Designing a nanobody against the thioesterase YigI

The target is YigI, a medium/long-chain acyl-CoA thioesterase from Bacillales. The site is a surface of β-strands and adjoining loops, where aromatic and aliphatic side chains lie among charged ones, most of them acidic.

Target sequence, possibly a single domain of the protein: MFIQQPFDEFLGFQYVRTNEKEIKVTLPIKDLFLNSVGVVHGGVISSLADVAMCNTIQTDVCGVQKVVTVDLKVTFLKGAKGKNLVACAELIKSGRTLTHVDCFIYDDNEILVAKANGVYANY

Starting nanobody (VHH) sequence: DVQLVESGGGLVQAGGSLRLSCAASGFTFSDFFMHWGRQAPGKGREWVSGIRLFGDRTYYADSVKGRFTISRDNAKNTLYLQMNNLKPEDTALYYCARPRITSPGGYYWGQGTQVTVSS

Computed backbone of the complex, before any changes:
């Protein structure tokens, strides 16, 4: 089960769970997402990373996930272009209160454009 | 073009060891997770092991934990699988694999190297 907020729907995220700890999220790149130099805004990339990492966390039996982002670190490695970005997120450690997740983001030429890590709190 | 070429397979007695190699080209090797998979006769392809971009984390199927060790040399664009204490059930065609980023759940696969463990 994937958590999808209205902003995620606006961005057009497409989700695939590859196993219990791993998720891929695809962002179709739209002209609206580009900055003045023709690459994807860092804020959009950060939203992609946050959504991908958050969705590694399993929902409860009712399909509800009650987590908040505590920390989000994104390192931008190259300007992101093309038709799609793909975030590959991996759950690293799920504690009682805090969950740690890593993410790697590629463009559709399979170029690594960003990496991220996040900390999420259950509430 | 992504190319993955496995080597190091062979015939070995149960309890023996082999080291597999995979030479990678056509992409920036250090930017990707790398995996080993295997396919026993008459069965589907099975994931064996995985390793992160810089080797800082490794992952193993339960059936091979403690016996197999995955490693990589990013300077040589080469992935390795050290297989110890081999069992007849390890007999399979072993494949090097890299995730396809543009195809969810997909991989680029090599041609494979045959490992045969005799009892």
């Amino acid at each position: 089960m994937f958590i999808q907020q209205p902003f995620d729907e606006f961005l057009g995220f497409q989700y695939v769970r590859t196993n219990e700890k791993e998720i891929k999220v695809t962002l179709p790149i739209k002209d609206l997402f580009l900055n003045s130099v023709g690459v994807v805004h860092g804020g959009v990339i950060s939203s992609l990373a946050d959504v991908a990492m958050c969705n590694t966390i399993q929902t409860d039996v009712c399909g509800v996930q009650k987590v908040v982002t505590v920390d989000l670190k994104v390192t931008f490695l190259k300007g992101a272009k093309g038709k799609n970005l793909v975030a590959c997120a991996e759950l690293i450690k799920s504690g009682r209160t805090l969950t740690h997740v890593d993410c790697f983001i590629y463009d559709d030429n399979e170029i690594l454009v960003a990496k991220a890590n996040g900390v999420y709190a259950n509430y | 073009d992504v190319q993955l070429v496995e080597s190091g397979g062979g015939l070995v007695q149960a309890g023996g060891s082999l080291r597999l190699s995979c030479a990678a080209s056509g992409f920036t090797f250090s930017d990707f997770f790398m995996h080993w998979g295997r396919q026993a006769p008459g069965k589907g392809r099975e994931w064996v092991s995985g390793i992160r971009l810089f080797g800082d984390r490794t992952y193993y199927a339960d059936s091979v934990k403690g016996r197999f060790t995955i490693s990589r040399d990013n300077a040589k664009n080469t992935l390795y699988l050290q297989m110890n204490n081999l069992k007849p059930e390890d007999t399979a065609l072993y494949y090097c694999a890299r995730p396809r980023i543009t195809s969810p759940g997909g991989y680029y696969w090599g041609q494979g190297t045959q490992v045969t463990v005799s009892s």

All structures here are computed, and every effect on binding is a judgement of a predicted interface, not a measurement. Residues are numbered sequentially along each chain, not by an antibody scheme.

At the start, all three binding loops reach the target. In CDR1, Asp31 and Phe32 meet the target's Tyr106. In CDR2, Arg52 and Leu53 rest against the target's Phe104. In CDR3, Arg98 forms a salt bridge with target Glu110, and Ile101 lies across target Val86, Tyr106 and Glu110. Each round modifies the best design so far, and only an improvement is carried forward.

1. Carrying Asp56→Glu in CDR2 and Pro99→Asp in CDR3, the nanobody is predicted to bind about as well as the starting design. Position 56 has no lasting contact with either side chain. Pro99 only grazes target Glu110, whereas Asp99 forms a salt bridge with target Lys24. That lysine also gains packing from binder Pro104 but loses its hydrogen bond to the backbone of binder Arg100, so gains and losses may cancel. Neither replacement is kept.

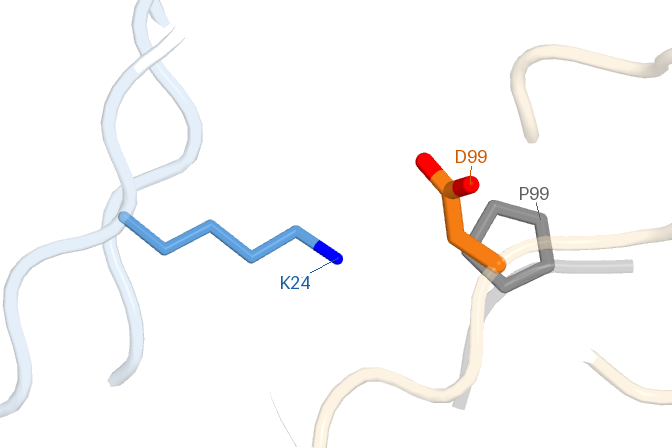
Pro99→Asp beside target Lys24, with the old side chain in gray, the new one in orange and the target in blue. These views use one predicted model apiece and draw its polar contacts as dashes; a bond that most other predictions lack is treated as absent in the text.

2. Predicted binding after Ser103→Asp in CDR3 is essentially unchanged. Both serine and aspartate merely brush target Lys24. An opposite charge nearby does not guarantee a salt bridge, and Ser103 stays.

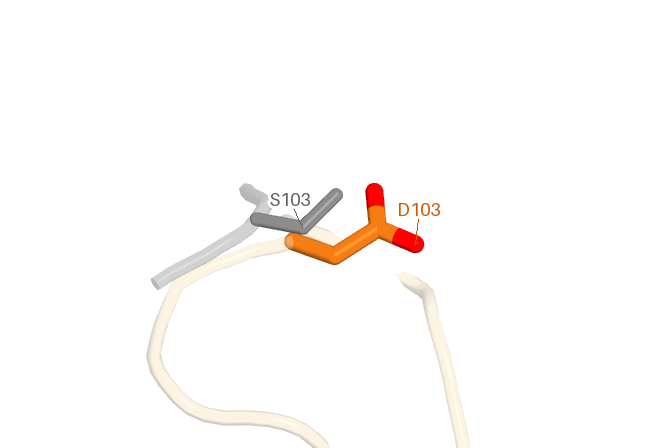
Ser103→Asp, with no target residue near enough to be drawn.

3. Given Arg52→Gly in CDR2 and Thr102→Pro in CDR3, modelled binding drops sharply. Arg52 had lain against target Asp102 and Phe104, forming a salt bridge with the former, while binder Thr102 hardly reached target Asp108 and Glu110. The variant cannot be placed reliably on the target. Glycine removes a contacting side chain and proline restricts the backbone, so either could be responsible. Both are discarded.

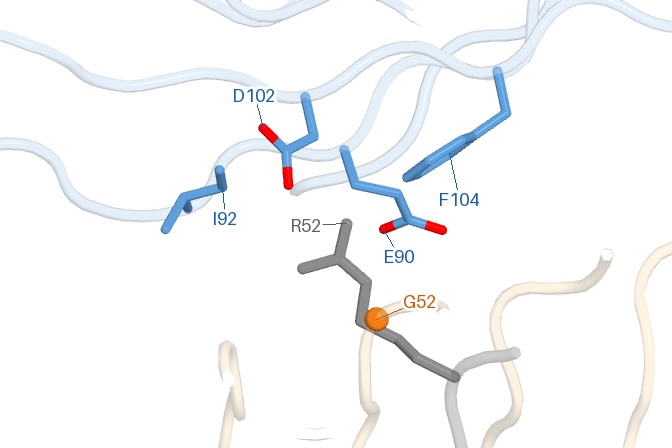
Arg52→Gly, with target Glu90, Ile92, Asp102 and Phe104.

4. In the variant with Arg52→Glu and Tyr59→His, both in CDR2, predicted recognition of the target is poorer than in the best design so far. Arg52 had paired with target Asp102, and Tyr59 had hydrogen-bonded to target Glu90. No dependable structure shows the new contacts, but a glutamate facing these two acids may be repelled, and histidine may fall short of Glu90. The starting design stands.

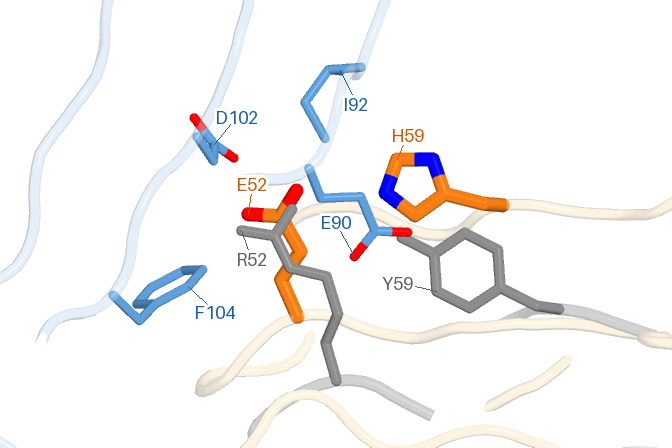
Arg52→Glu and Tyr59→His, with target Glu90, Ile92, Asp102 and Phe104.

5. The variant with Arg52→Gln and Thr102→Leu looks, in the prediction, like a better binder than the best design so far. Gln52 trades the salt bridge to target Asp102 for a hydrogen bond and stays against target Phe104. Binder Arg57 takes over that salt bridge, and binder Phe33 gains contact with target Glu90. In CDR3, Leu102 settles against target Asp108 and Glu110, which threonine scarcely reached. Arginine is thus dispensable at position 52, although the gain cannot be assigned to either replacement alone. Both are carried forward.

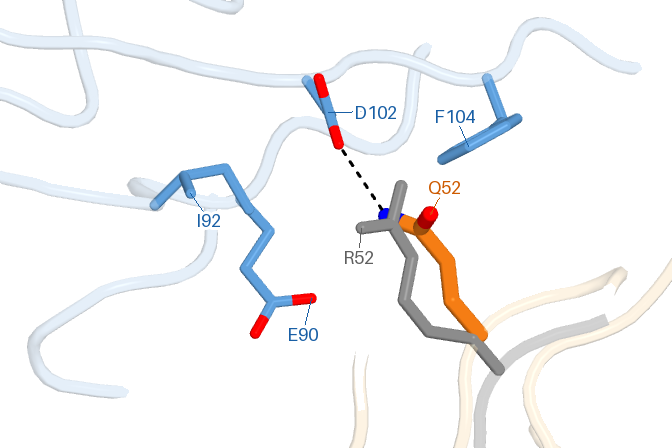
Arg52→Gln, with target Glu90, Ile92, Asp102 and Phe104.

6. With Phe32→Tyr in CDR1, the modelled interaction is undermined. Phenylalanine packs against target Tyr106 and Glu110. Tyrosine keeps the Tyr106 contact and hydrogen-bonds to the Glu110 backbone, but no longer packs against that residue. The lost packing may outweigh both the new bond and a new contact between binder Phe33 and target Phe104. The replacement is dropped.

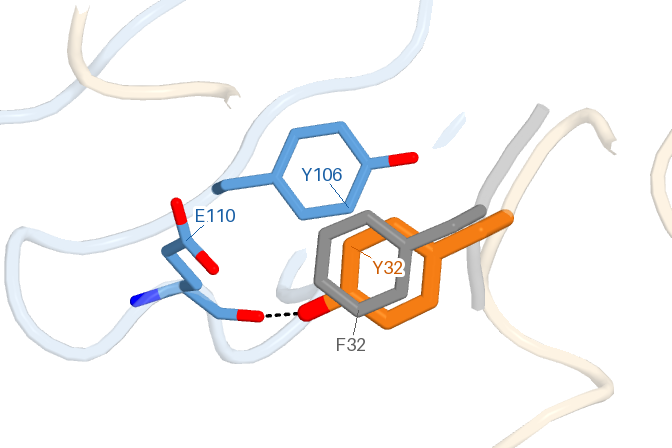
Phe32→Tyr, with target Tyr106 and Glu110.

7. Carrying Phe32→Asn in CDR1 and Ile101→Arg in CDR3, the nanobody is expected to be a far weaker binder than the best design so far. Both original residues had pressed on target Tyr106 and Glu110, and Ile101 also covered target Val86 and Cys88. The variant has no trustworthy placement. Losing a ring and putting a charge on a largely nonpolar patch are both plausible causes, and neither replacement is kept.

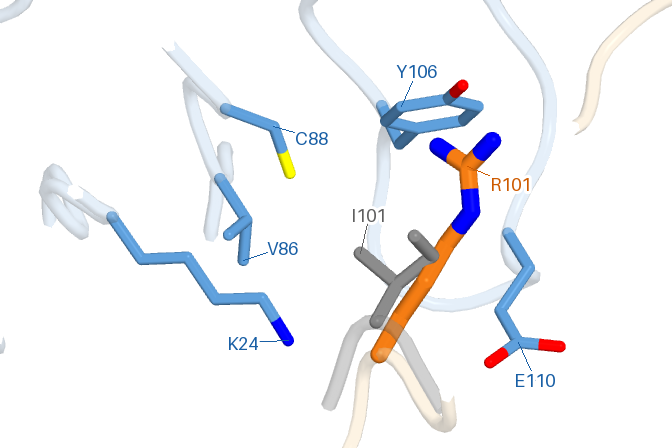
Ile101→Arg, with the variant laid onto the earlier design's pose beside target Lys24, Val86, Cys88, Tyr106 and Glu110.

8. Predicted binding after Phe32→His is improved. Histidine preserves phenylalanine's packing against target Tyr106 and Glu110 and adds a hydrogen bond to the Glu110 backbone. Further hydrogen bonds appear from binder Asp31 to the backbone of target Leu112, and from binder Tyr108 to target Glu110. The compact ring seems able to bond and pack together, where the longer tyrosine exchanged one for the other. His32 is carried forward.

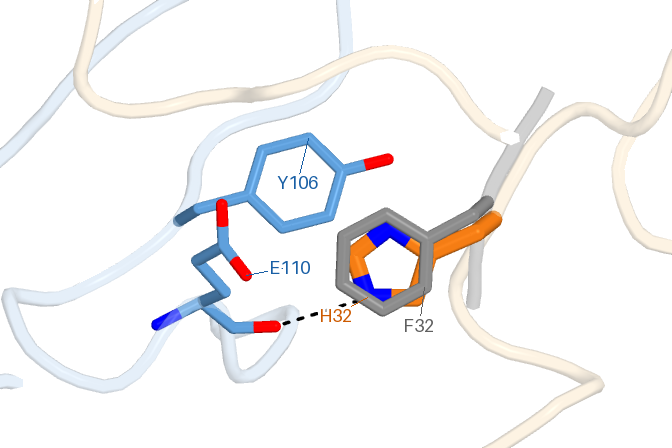
Phe32→His, with target Tyr106 and Glu110.

9. Given His32→Phe in CDR1 and Leu53→Val in CDR2, computed binding drops steeply. Restoring phenylalanine removes the hydrogen bonds gained in round 8, which probably explains part of the loss. Val53 still touches target Phe104, as leucine did, so the contacts show no obvious penalty there, though the size of the drop suggests that the shorter side chain also costs something. His32 and Leu53 stay.

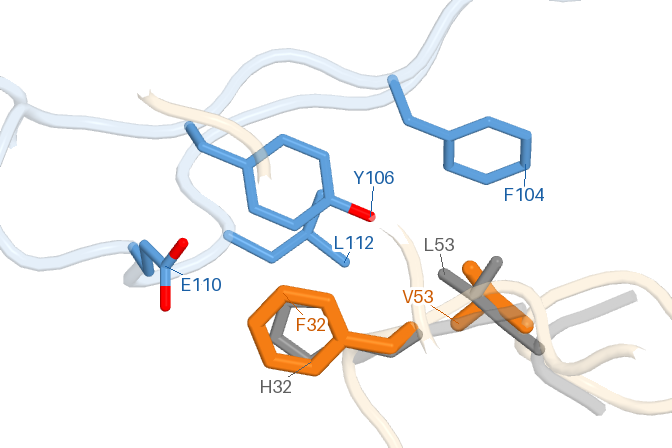
His32→Phe and Leu53→Val, with target Phe104, Tyr106, Glu110 and Leu112.

10. In the variant with Phe33→Tyr in CDR1 and Tyr108→Arg in CDR3, predicted recognition is poorer than in the best design so far. Tyr33 retains the contact with target Phe104 and adds packing and a hydrogen bond to target Glu90. Arg108, despite its complementary charge, only skims target Glu110, to which Tyr108 was hydrogen-bonded. That loss may outweigh the additions, but the two effects are not separated. Both replacements are dropped.

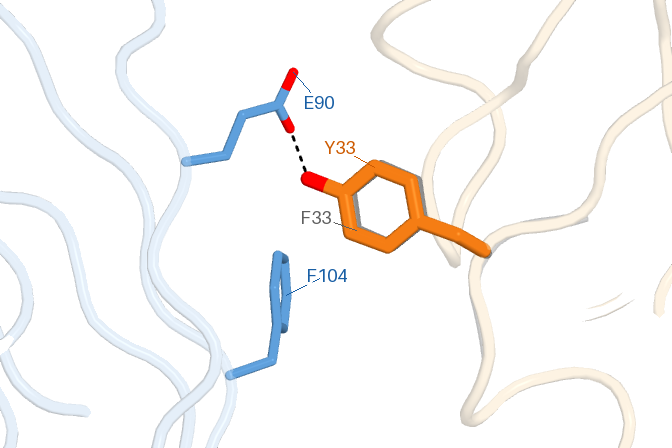
Phe33→Tyr, with target Glu90 and Phe104.

11. The variant with Phe33→Asn in CDR1 and Tyr59→Lys in CDR2 looks, as modelled, like a better binder than the best design so far. Asn33 gives up most of the contact with target Phe104, while Lys59 replaces tyrosine's hydrogen bond to target Glu90 with a salt bridge. The charge pair is a plausible source of the gain, though the smaller residue at 33 may contribute. Both are carried forward.

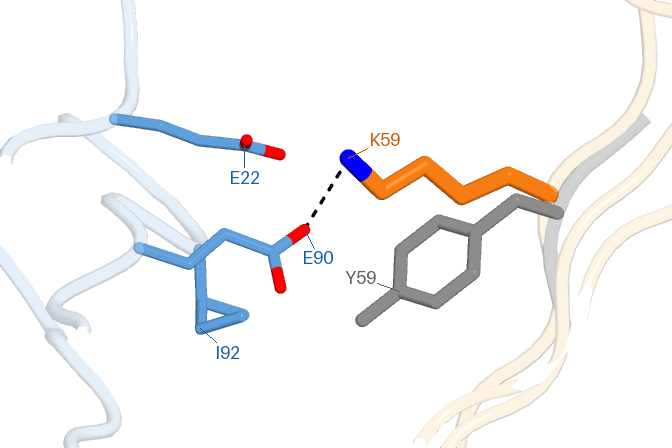
Tyr59→Lys, with target Glu22, Glu90 and Ile92.

12. With Arg57→Lys in CDR2 and Ile101→Tyr in CDR3, the predicted interaction is weakened. Lys57 keeps the contact with target Ile92 and the salt bridge to target Asp102, but loses arginine's packing against that aspartate. Tyr101 covers the same patch as isoleucine and hydrogen-bonds to target Tyr106, yet its backbone bond to target Lys24 disappears. Binder Asp31 and His32 also lose their bonds to the target backbone, and binder Leu102 leaves target Glu110. The bulky ring may be displacing its neighbours. Neither replacement is kept.

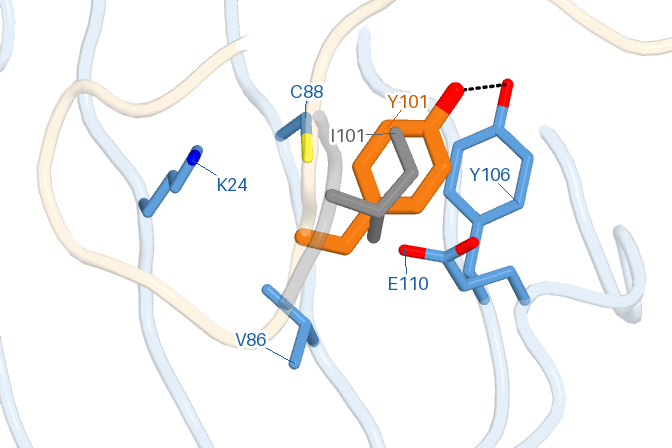
Ile101→Tyr, with target Lys24, Val86, Cys88, Tyr106 and Glu110.

13. Carrying Asp31→Phe in CDR1 and Leu102→His in CDR3, the nanobody is predicted to be a weaker binder than the best design so far. Phe31 adds contact with target Ile111 but cannot make aspartate's hydrogen bond to the backbone of target Leu112. His102 bonds to the backbone of target Asp107 and Asp108 but gives up leucine's packing against target Glu110, and binder Ile101 loses touch with target Cys88. The new contacts apparently do not repay the old ones, so Asp31 and Leu102 stay.

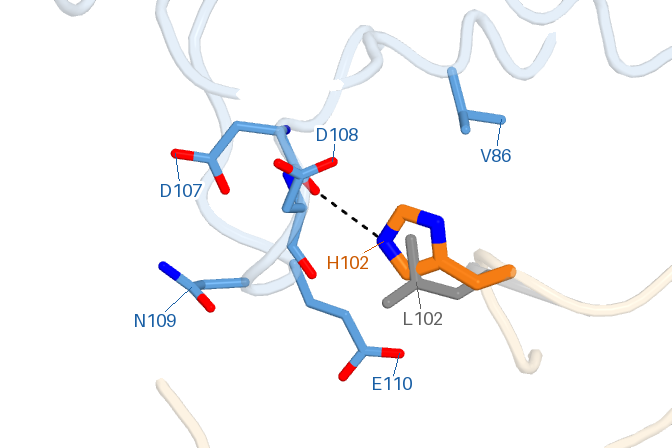
Leu102→His, with target Val86, Asp107, Asp108, Asn109 and Glu110.

14. Predicted binding after Ile101→Leu and Gly105→Ala, both in CDR3, is greatly reduced. Leu101 still meets target Tyr106 and Glu110, but loses the packing against target Val86 and Cys88 and the backbone bond to target Lys24. Isoleucine's branching may therefore matter as well as its hydrophobicity. Position 105 hardly contacts Lys24 in either form, although alanine could alter the loop's shape. Both replacements are discarded.

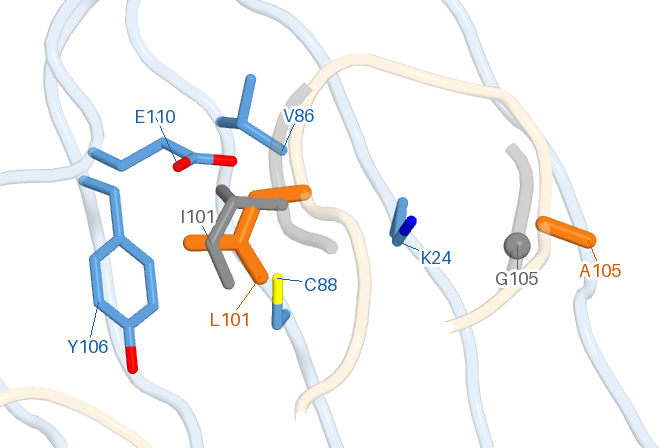
Ile101→Leu and Gly105→Ala, with target Lys24, Val86, Cys88, Tyr106 and Glu110.

15. Given Phe54→Asp in CDR2, modelled binding rises. Phenylalanine makes only glancing contact with target Lys115, whereas aspartate forms a salt bridge with it. This is the only change, so the gain belongs to it, probably because an underused ring becomes a partner for a positive charge. Asp54 is kept.

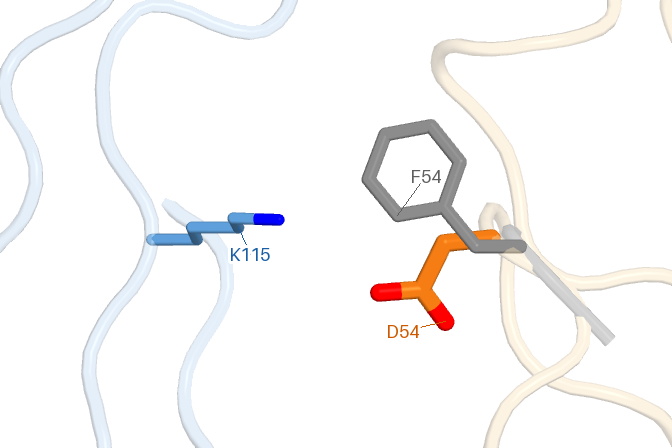
Phe54→Asp, with target Lys115.

The best design overall comes from round 15 and carries Phe32→His, Phe33→Asn, Arg52→Gln, Phe54→Asp, Tyr59→Lys and Thr102→Leu. It is predicted to bind far better than the start, and its interface is modelled with confidence.

Final sequence: DVQLVESGGGLVQAGGSLRLSCAASGFTFSDHNMHWGRQAPGKGREWVSGIQLDGDRTKYADSVKGRFTISRDNAKNTLYLQMNNLKPEDTALYYCARPRILSPGGYYWGQGTQVTVSS

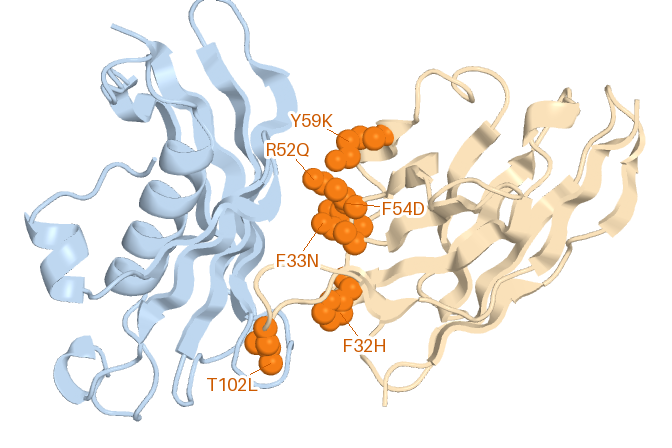
The whole final complex, with the target in pale blue, the binder in pale orange and the side chains that differ from the start as orange spheres.

What does this target want from a binder? Around its Tyr106 and Glu110, the predictions favor close fit supported by hydrogen bonds. In CDR1, that means aspartate at 31 and the compact, polar ring of histidine at 32, both bonding to the target backbone. In CDR3, it means isoleucine at 101 to reach target Val86 and Cys88, leucine at 102 against the target loop, and Arg98 and Tyr108 to engage target Glu110, while the CDR3 backbone bonds to target Lys24.

In CDR2, the predictions favor Gln52 and Leu53 against target Phe104, surrounded by locally matched charges: binder Asp54 with target Lys115, binder Arg57 with target Asp102, and binder Lys59 with target Glu90.

They disfavor tyrosine at binder position 32. Variants that replace Ile101, shorten Leu53, put glycine or glutamate at 52, or carry Phe31, His102 or Arg108 also fare worse, although each of these comes paired with another change. Throughout, a new contact is not enough to improve predicted binding, and it must be weighed against the contacts it displaces.